Designing a nanobody against a DUF2958 domain-containing protein

The target is a DUF2958 domain-containing protein from Desulfovibrionaceae: MTTKSKGLVPRMPRLYETEDTPADEKLIWAHFFFGDSHWYAAEFDGKDTFFGYAVLNGDMMNSEWGYFSLAELTELKVGPFVVCVEDGWRVREFKEVMSERHGGGWNG

The starting nanobody, numbered sequentially along its chain, is: QVQLVESGGGLVQPGGSLRLSCAASGFPLSYFAMNWVRQPPGKGLEWVSGISIDGGRTTYADSVEGRFTIIRDNDKKMVYLQMTSLKTEDTAVYYCAREKRRNPFFSGGEFDVEGQGTQVTVSS

Here is the predicted structure of the unmutated complex.
Amino acid sequence: MTTKSKGLVPRMPRLYETEDTPADEKLIWAHFFFGDSHWYAAEFDGKDTFFGYAVLNGDMMNSEWGYFSLAELTELKVGPFVVCVEDGWRVREFKEVMSERHGGGWNG
Amino acid sequence: QVQLVESGGGLVQPGGSLRLSCAASGFPLSYFAMNWVRQPPGKGLEWVSGISIDGGRTTYADSVEGRFTIIRDNDKKMVYLQMTSLKTEDTAVYYCAREKRRNPFFSGGEFDVEGQGTQVTVSS
Repeated sequence: MTTKSKGLVPRMPRLYETEDTPADEKLIWAHFFFGDSHWYAAEFDGKDTFFGYAVLNGDMMNSEWGYFSLAELTELKVGPFVVCVEDGWRVREFKEVMSERHGGGWNG
Repeated sequence: QVQLVESGGGLVQPGGSLRLSCAASGFPLSYFAMNWVRQPPGKGLEWVSGISIDGGRTTYADSVEGRFTIIRDNDKKMVYLQMTSLKTEDTAVYYCAREKRRNPFFSGGEFDVEGQGTQVTVSS
């Protein structure tokens, strides 16, 4: 099945639910950002923990899949600036997101 | 039954090579950063090498860099440690260890599952 799931009433998969999907084909359901830092969420435990892909300070070489906390993102502040959630996010495959937003060159 | 089982240890001469294997079961290996640690005779645990969730980043203790290579095969649920140019100082029990959920925002480093270990003896 391709990444076209917009006609369903789906929620982001729970942790480990996409184990059988290759990383580059996992759907990205949300994009959080702060400056050149980006968090692309693929799975969520329903409470606090996302599994997804992080790019910190534009550093694609050290970008990686991992876990990040909703609470920690919500609490991140530098002066008046906070982590934002991208409005109007279109759910699509990780490789498509990376090609569009970072020109390719992801780890994984 | 989350389990890690190491194998491939043995007796080898200095300068030799050995490949350690770690078979993971009971959990989805592809969601965890993995590490090798070792315990030399009469000493505490020493971190050896680590590999990120996606395999894109590997790290090594200074004492093994350039000689050891950590590898993961998520489809086969295996982690390996390829050891070359072995020295008598590499003699130890080697353990495969699962890292608590890696957070790219914060450094990891705590382990929540280890195997039983495999003995490596480097001796003339």

All structures and binding effects here are computed, and it would take experiments to confirm them.

What happens when the nanobody takes I53A and D54G in its CDR2 loop, plus P104L and F106G in CDR3? Computed binding goes down sharply. The original residues pack against the target's F51, W65, G108, A54, E64, G66 and E72. Shrinking three of them probably gives up much of that packing, but the mutant cannot be placed reliably on the target. The starting design remains the template, the best design so far, on which each new mutant is built.

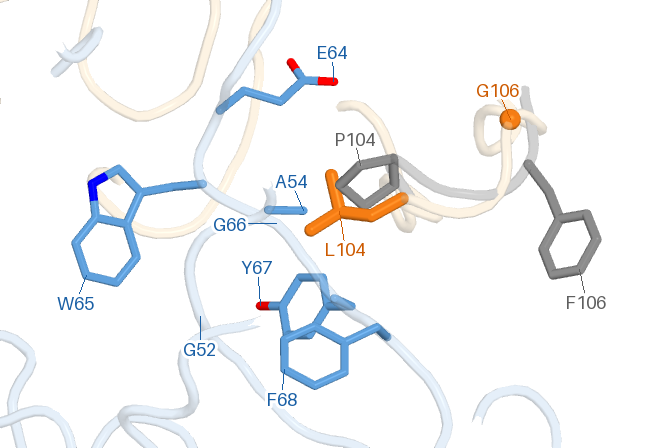
P104L and F106G near target A54, E64 and G66, with old side chains gray, new ones orange and target residues blue. Dashes in these pictures mark polar contacts in a single prediction; only those that persist from model to model count as bonds in the text.

How do P28L and F32M in CDR1 fare with S52R in CDR2 and R101K in CDR3? They are predicted to impair binding severely. In the template, P28 and F32 lie against target Y16 and R101 against target Y67, while S52 has no consistent partner. Without a dependable model of the new complex, no single substitution can be blamed.

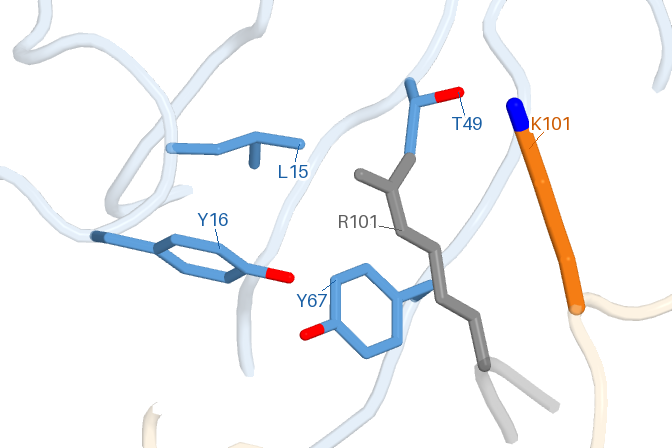
R101K overlaid on the template's pose, near target Y16 and Y67.

What does P28A do alone? It is predicted to diminish binding. The proline rests on Y16 and E19 in a target loop, and the mutant's position is uncertain. Proline's ring may supply both contact surface and a stiffness that alanine lacks.

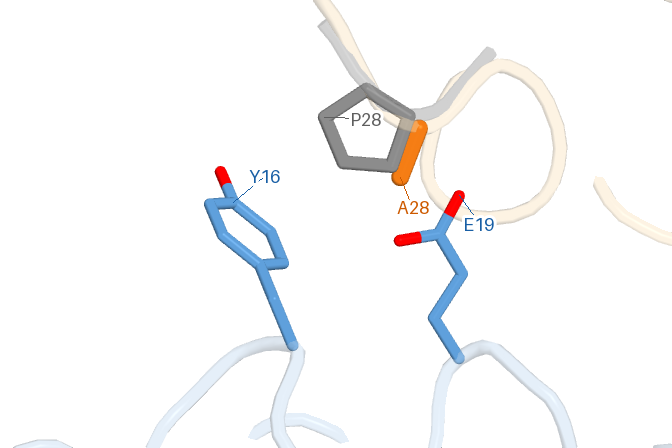
P28A beside target Y16 and E19.

What if Y31R in CDR1 accompanies R101A, R102K and F105L in CDR3? The predicted effect is strongly negative. Nanobody Y31 nestles among target Y16, E19, E43 and F51, R102 forms a salt bridge with target E64, and F105 touches target W39 and L76. Losing two aromatic rings may be costly, though no trustworthy pose emerges to show it.

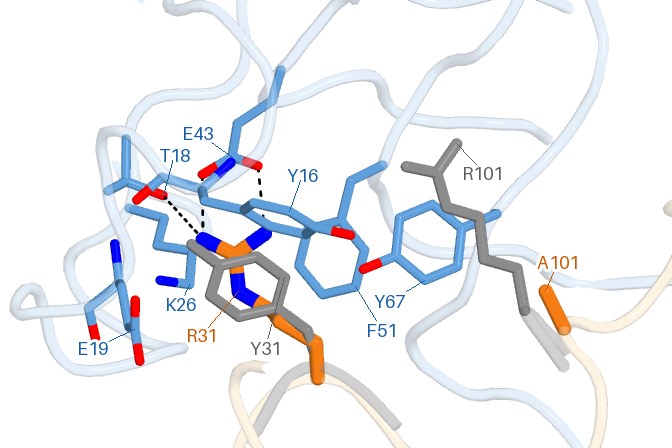
Y31R and R101A with target Y16, E19, E43 and Y67.

How does the single substitution Y31I compare with the template? This mutant is predicted to bind much worse. Besides packing, the tyrosine hydrogen-bonds to target E43 and the backbone of E19. The new contacts are unresolved, but isoleucine has neither a flat ring nor a hydroxyl to fill those roles.

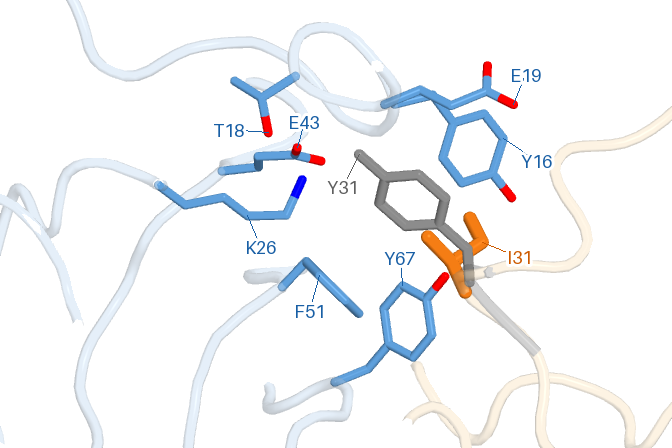
Y31I overlaid on the template's pose, among target E19, E43 and F51.

What comes of combining P28F, Y31Q, F32M and S52Y? Computed binding falls steeply. All three CDR1 residues that touch target Y16 are replaced, and no clear binding mode remains. Disruption of that cluster is a plausible cause.

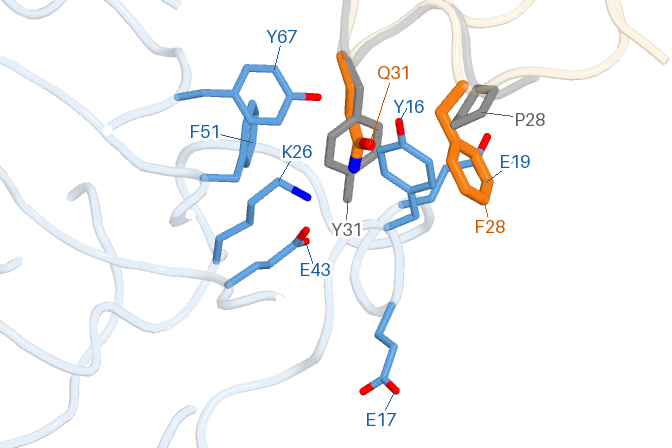
Y31Q and P28F overlaid on the template's pose, near target Y16 and E19.

What is the effect of R101F? It is predicted to impair binding greatly. The arginine lies along Y67 on a target strand. A phenyl ring might seem a natural partner for tyrosine, yet the mutant finds no convincing placement, perhaps because a rigid, bulky group fits poorly here.

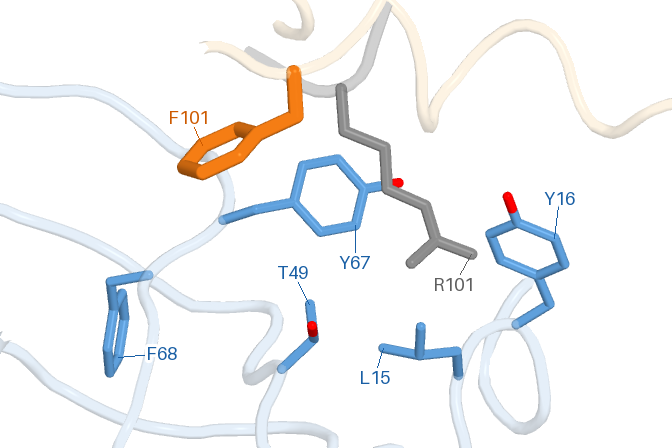
R101F overlaid on the template's pose, near target Y16 and Y67.

How does a mutant with Y31F, I53A, R101L and R102N fare? It is predicted to bind far worse. Its pose is unclear, but it lacks the hydroxyl of Y31, the bulk that I53 sets against target F51 and W65, and the charge that R102 offers target E64. Any of these losses could contribute.

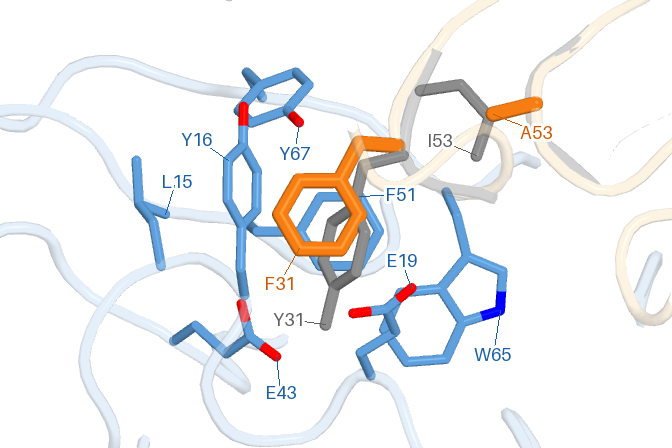
Y31F and I53A overlaid on the template's pose, with target E43, F51 and W65.

What about two glutamines, Y31Q and R102Q? The predicted effect is again strongly negative. Glutamine can form hydrogen bonds, but it offers no ring to target Y16 and F51 and no charge to target E64. That explanation rests on chemistry alone, since the complex cannot be modelled with confidence.

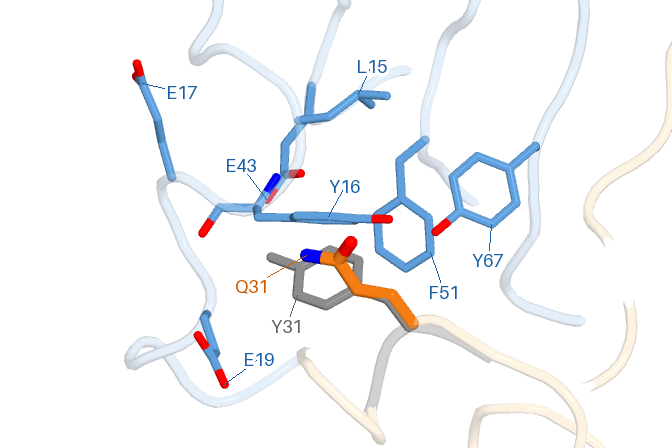
Y31Q overlaid on the template's pose, near target Y16, E43 and F51.

What do R101A and N103Q do together in CDR3? Computed binding is essentially unchanged, and the template stays. The alanine still touches target Y67, while the glutamine drops the hydrogen bond to target E72, and nanobody R102 loses its bonds to target E64 and Y67. New contacts may compensate: Y31 bonds to target K26, and F105 reaches target E72 and L73.

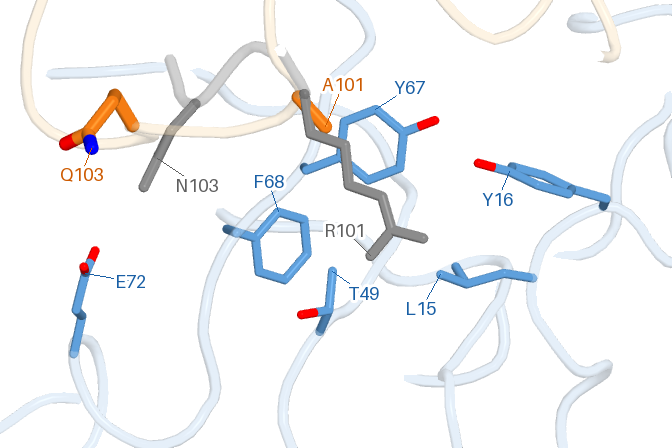
R101A and N103Q with target Y67 and E72.

How does Y31M perform? It is predicted to diminish binding. Methionine is flexible and hydrophobic, but cannot reproduce tyrosine's hydrogen bonds to target E19 and E43. Although the mutant's placement is uncertain, this result and Y31I suggest that hydrophobicity alone is insufficient here.

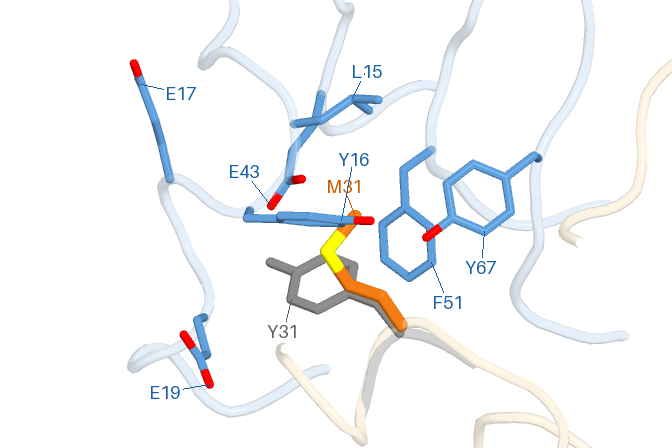
Y31M overlaid on the template's pose, among target Y16, E19 and E43.

What does D54L do in CDR2? It is predicted to improve binding, and this mutant becomes the template. Leucine touches target W65 and G108 just as aspartate does, but a nonpolar side chain probably suits the tryptophan better than a charge. Elsewhere, nanobody Y31 gains a hydrogen bond to target K26, and R102 loses its salt bridge to target E64.

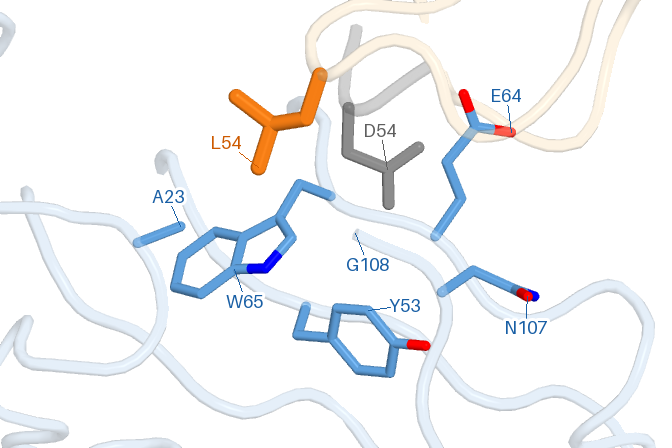
D54L beside target A23, W65 and G108.

What follows from adding F32Y in CDR1? Computed binding goes down, so the substitution is set aside. The residue trades packing against target Y16 for a hydrogen bond to it, and neighboring Y31 loses its bond to target K26. The new bond apparently does not repay those losses.

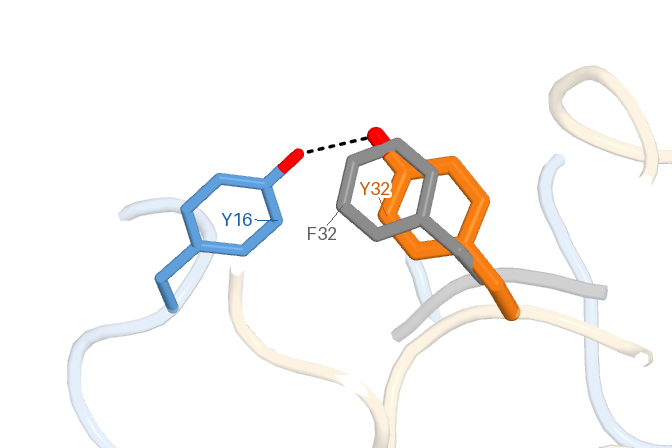
F32Y beside target Y16.

What if F32Y comes with R101K, P104T and F106G in CDR3? The combination is predicted to boost binding, and all four enter the template. Y32 now both packs against and hydrogen-bonds to target Y16. K101 touches target E64 and pairs its backbone with that of target Y67. Whereas P104 rests on target G66, T104 lies against the target's F68, E72 and L73 and hydrogen-bonds to its W39, S69 and E72. F106 has no steady partner, and the glycine replacing it only grazes target L56.

CDR3 seems to settle differently, perhaps because removing proline frees a backbone NH and glycine adds flexibility. The gain belongs to the group, and comes despite L54 losing contact with target W65 and Y31 losing a backbone hydrogen bond to target Y67.

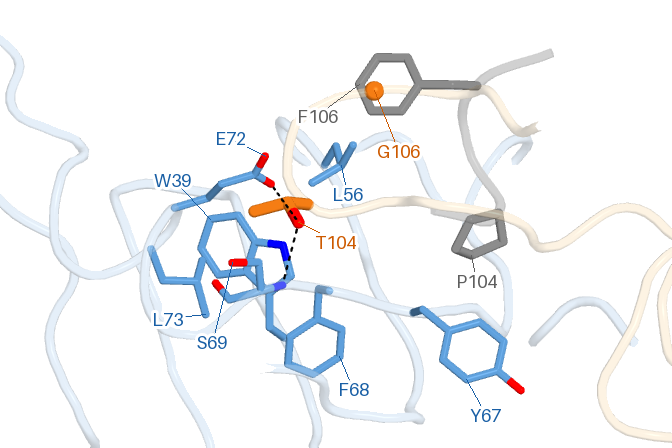
P104T and F106G near target W39, L56 and E72, with the old binder overlaid on the new pose.

How does this template respond to Y31H, L54H, K101R and N103F? Computed binding drops sharply. In the template, N103 sits against target A54 and G66 and bonds to the backbones of target E64 and Y67. Phenylalanine may be too large there, but Y31 and two other contact residues also change, and no reliable structure separates their effects.

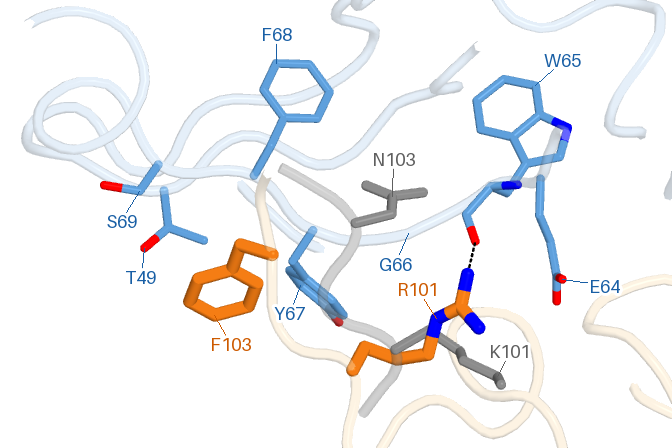
N103F and K101R with target E64, G66 and Y67.

What about L54F with N103V? The predicted effect is positive, and both are carried forward. F54 keeps leucine's contacts with target A23 and G108 and adds target F51 and W65. V103 gives up asparagine's hydrogen bond to the target E64 backbone, retains the backbone pairing with Y67, and extends its packing from target A54 and G66 to E64, Y67 and F68. Nanobody S107 also gains a hydrogen bond to target E64. Fuller nonpolar packing is a likely reason, though neither substitution is tested alone.

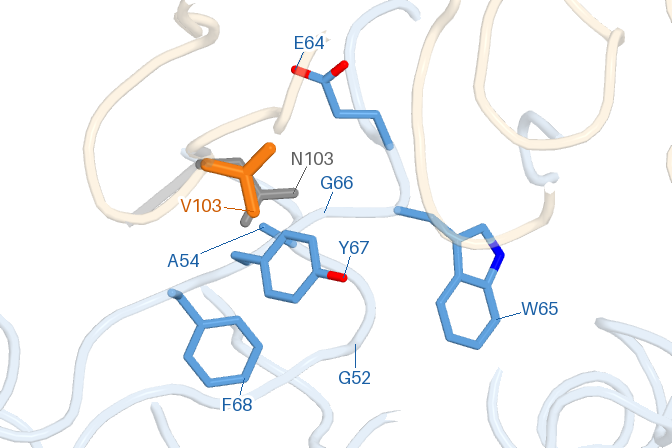
N103V among target A54, G66, Y67 and F68.

What results from Y32H, K101R, V103N and G106R? They are predicted to diminish binding greatly, and the template stands. H32 lets go of target Y16. R101 bonds to that tyrosine and touches target Y67, but lacks lysine's salt bridge to target E64 and backbone pairing with Y67. N103 only brushes the target, and R106 has no stable contact. CDR3 appears to slip off the target strand, even though nanobody R102 takes over the salt bridge.

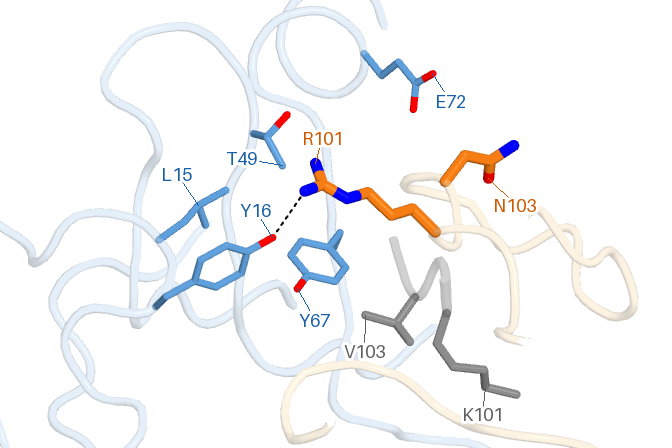
V103N and K101R near target Y16, Y67 and E72, with the old binder overlaid on the new pose.

How do Y32L and K101G fare? This mutant is predicted to bind much worse and is not kept. Neither new residue holds a steady contact, so their links to target Y16, E64 and Y67 vanish. Nanobody K100 also leaves target Y67, and V103 leaves target A54. Nanobody R102 finds target D48 and T49, which suggests a displaced loop.

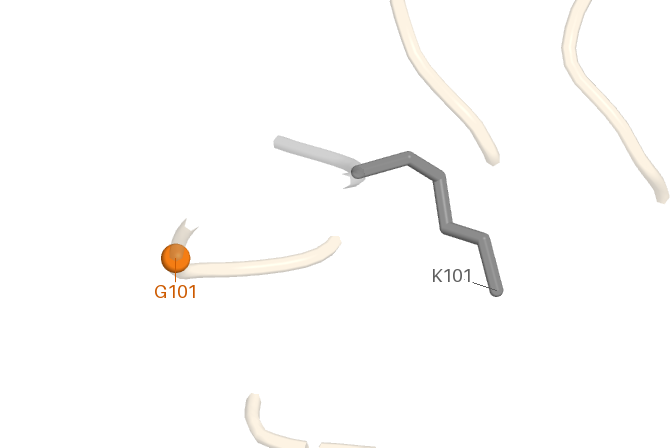
K101G, with the old binder overlaid on the new pose and no target residue close enough to draw.

The best design carries F32Y, D54F, R101K, N103V, P104T and F106G. It has a confidently modelled interface and is predicted to bind far better than the start: QVQLVESGGGLVQPGGSLRLSCAASGFPLSYYAMNWVRQPPGKGLEWVSGISIFGGRTTYADSVEGRFTIIRDNDKKMVYLQMTSLKTEDTAVYYCAREKKRVTFGSGGEFDVEGQGTQVTVSS

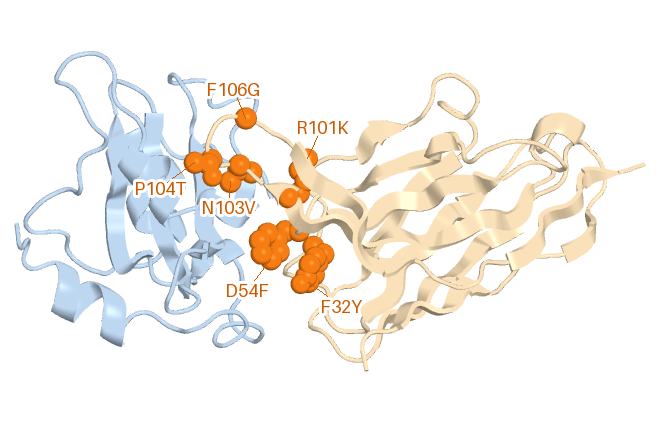
The final complex, with the target pale blue, the nanobody pale orange and side chains that differ from the start as orange spheres.

The predictions favor a nanobody whose CDR1 meets target Y16 and E19 with P28 and, especially, Y31, which combines ring packing with hydrogen bonds. Position 32 appears to suit phenylalanine or tyrosine, with tyrosine favored only alongside the CDR3 changes. In CDR2, they favor substantial hydrophobic side chains, I53 and F54, against target F51 and W65.

For CDR3, the predictions favor backbone pairing with target Y67, lysine at 101 facing target E64, a compact nonpolar valine at 103, and a small hydrogen-bonding threonine at 104 near target E72, followed by F105 against target W39 and L76 and glycine at 106. They argue against replacing P28 or Y31, leaving aspartate at 54, putting phenylalanine at 101, or making combined changes that pull CDR3 away from the target strand.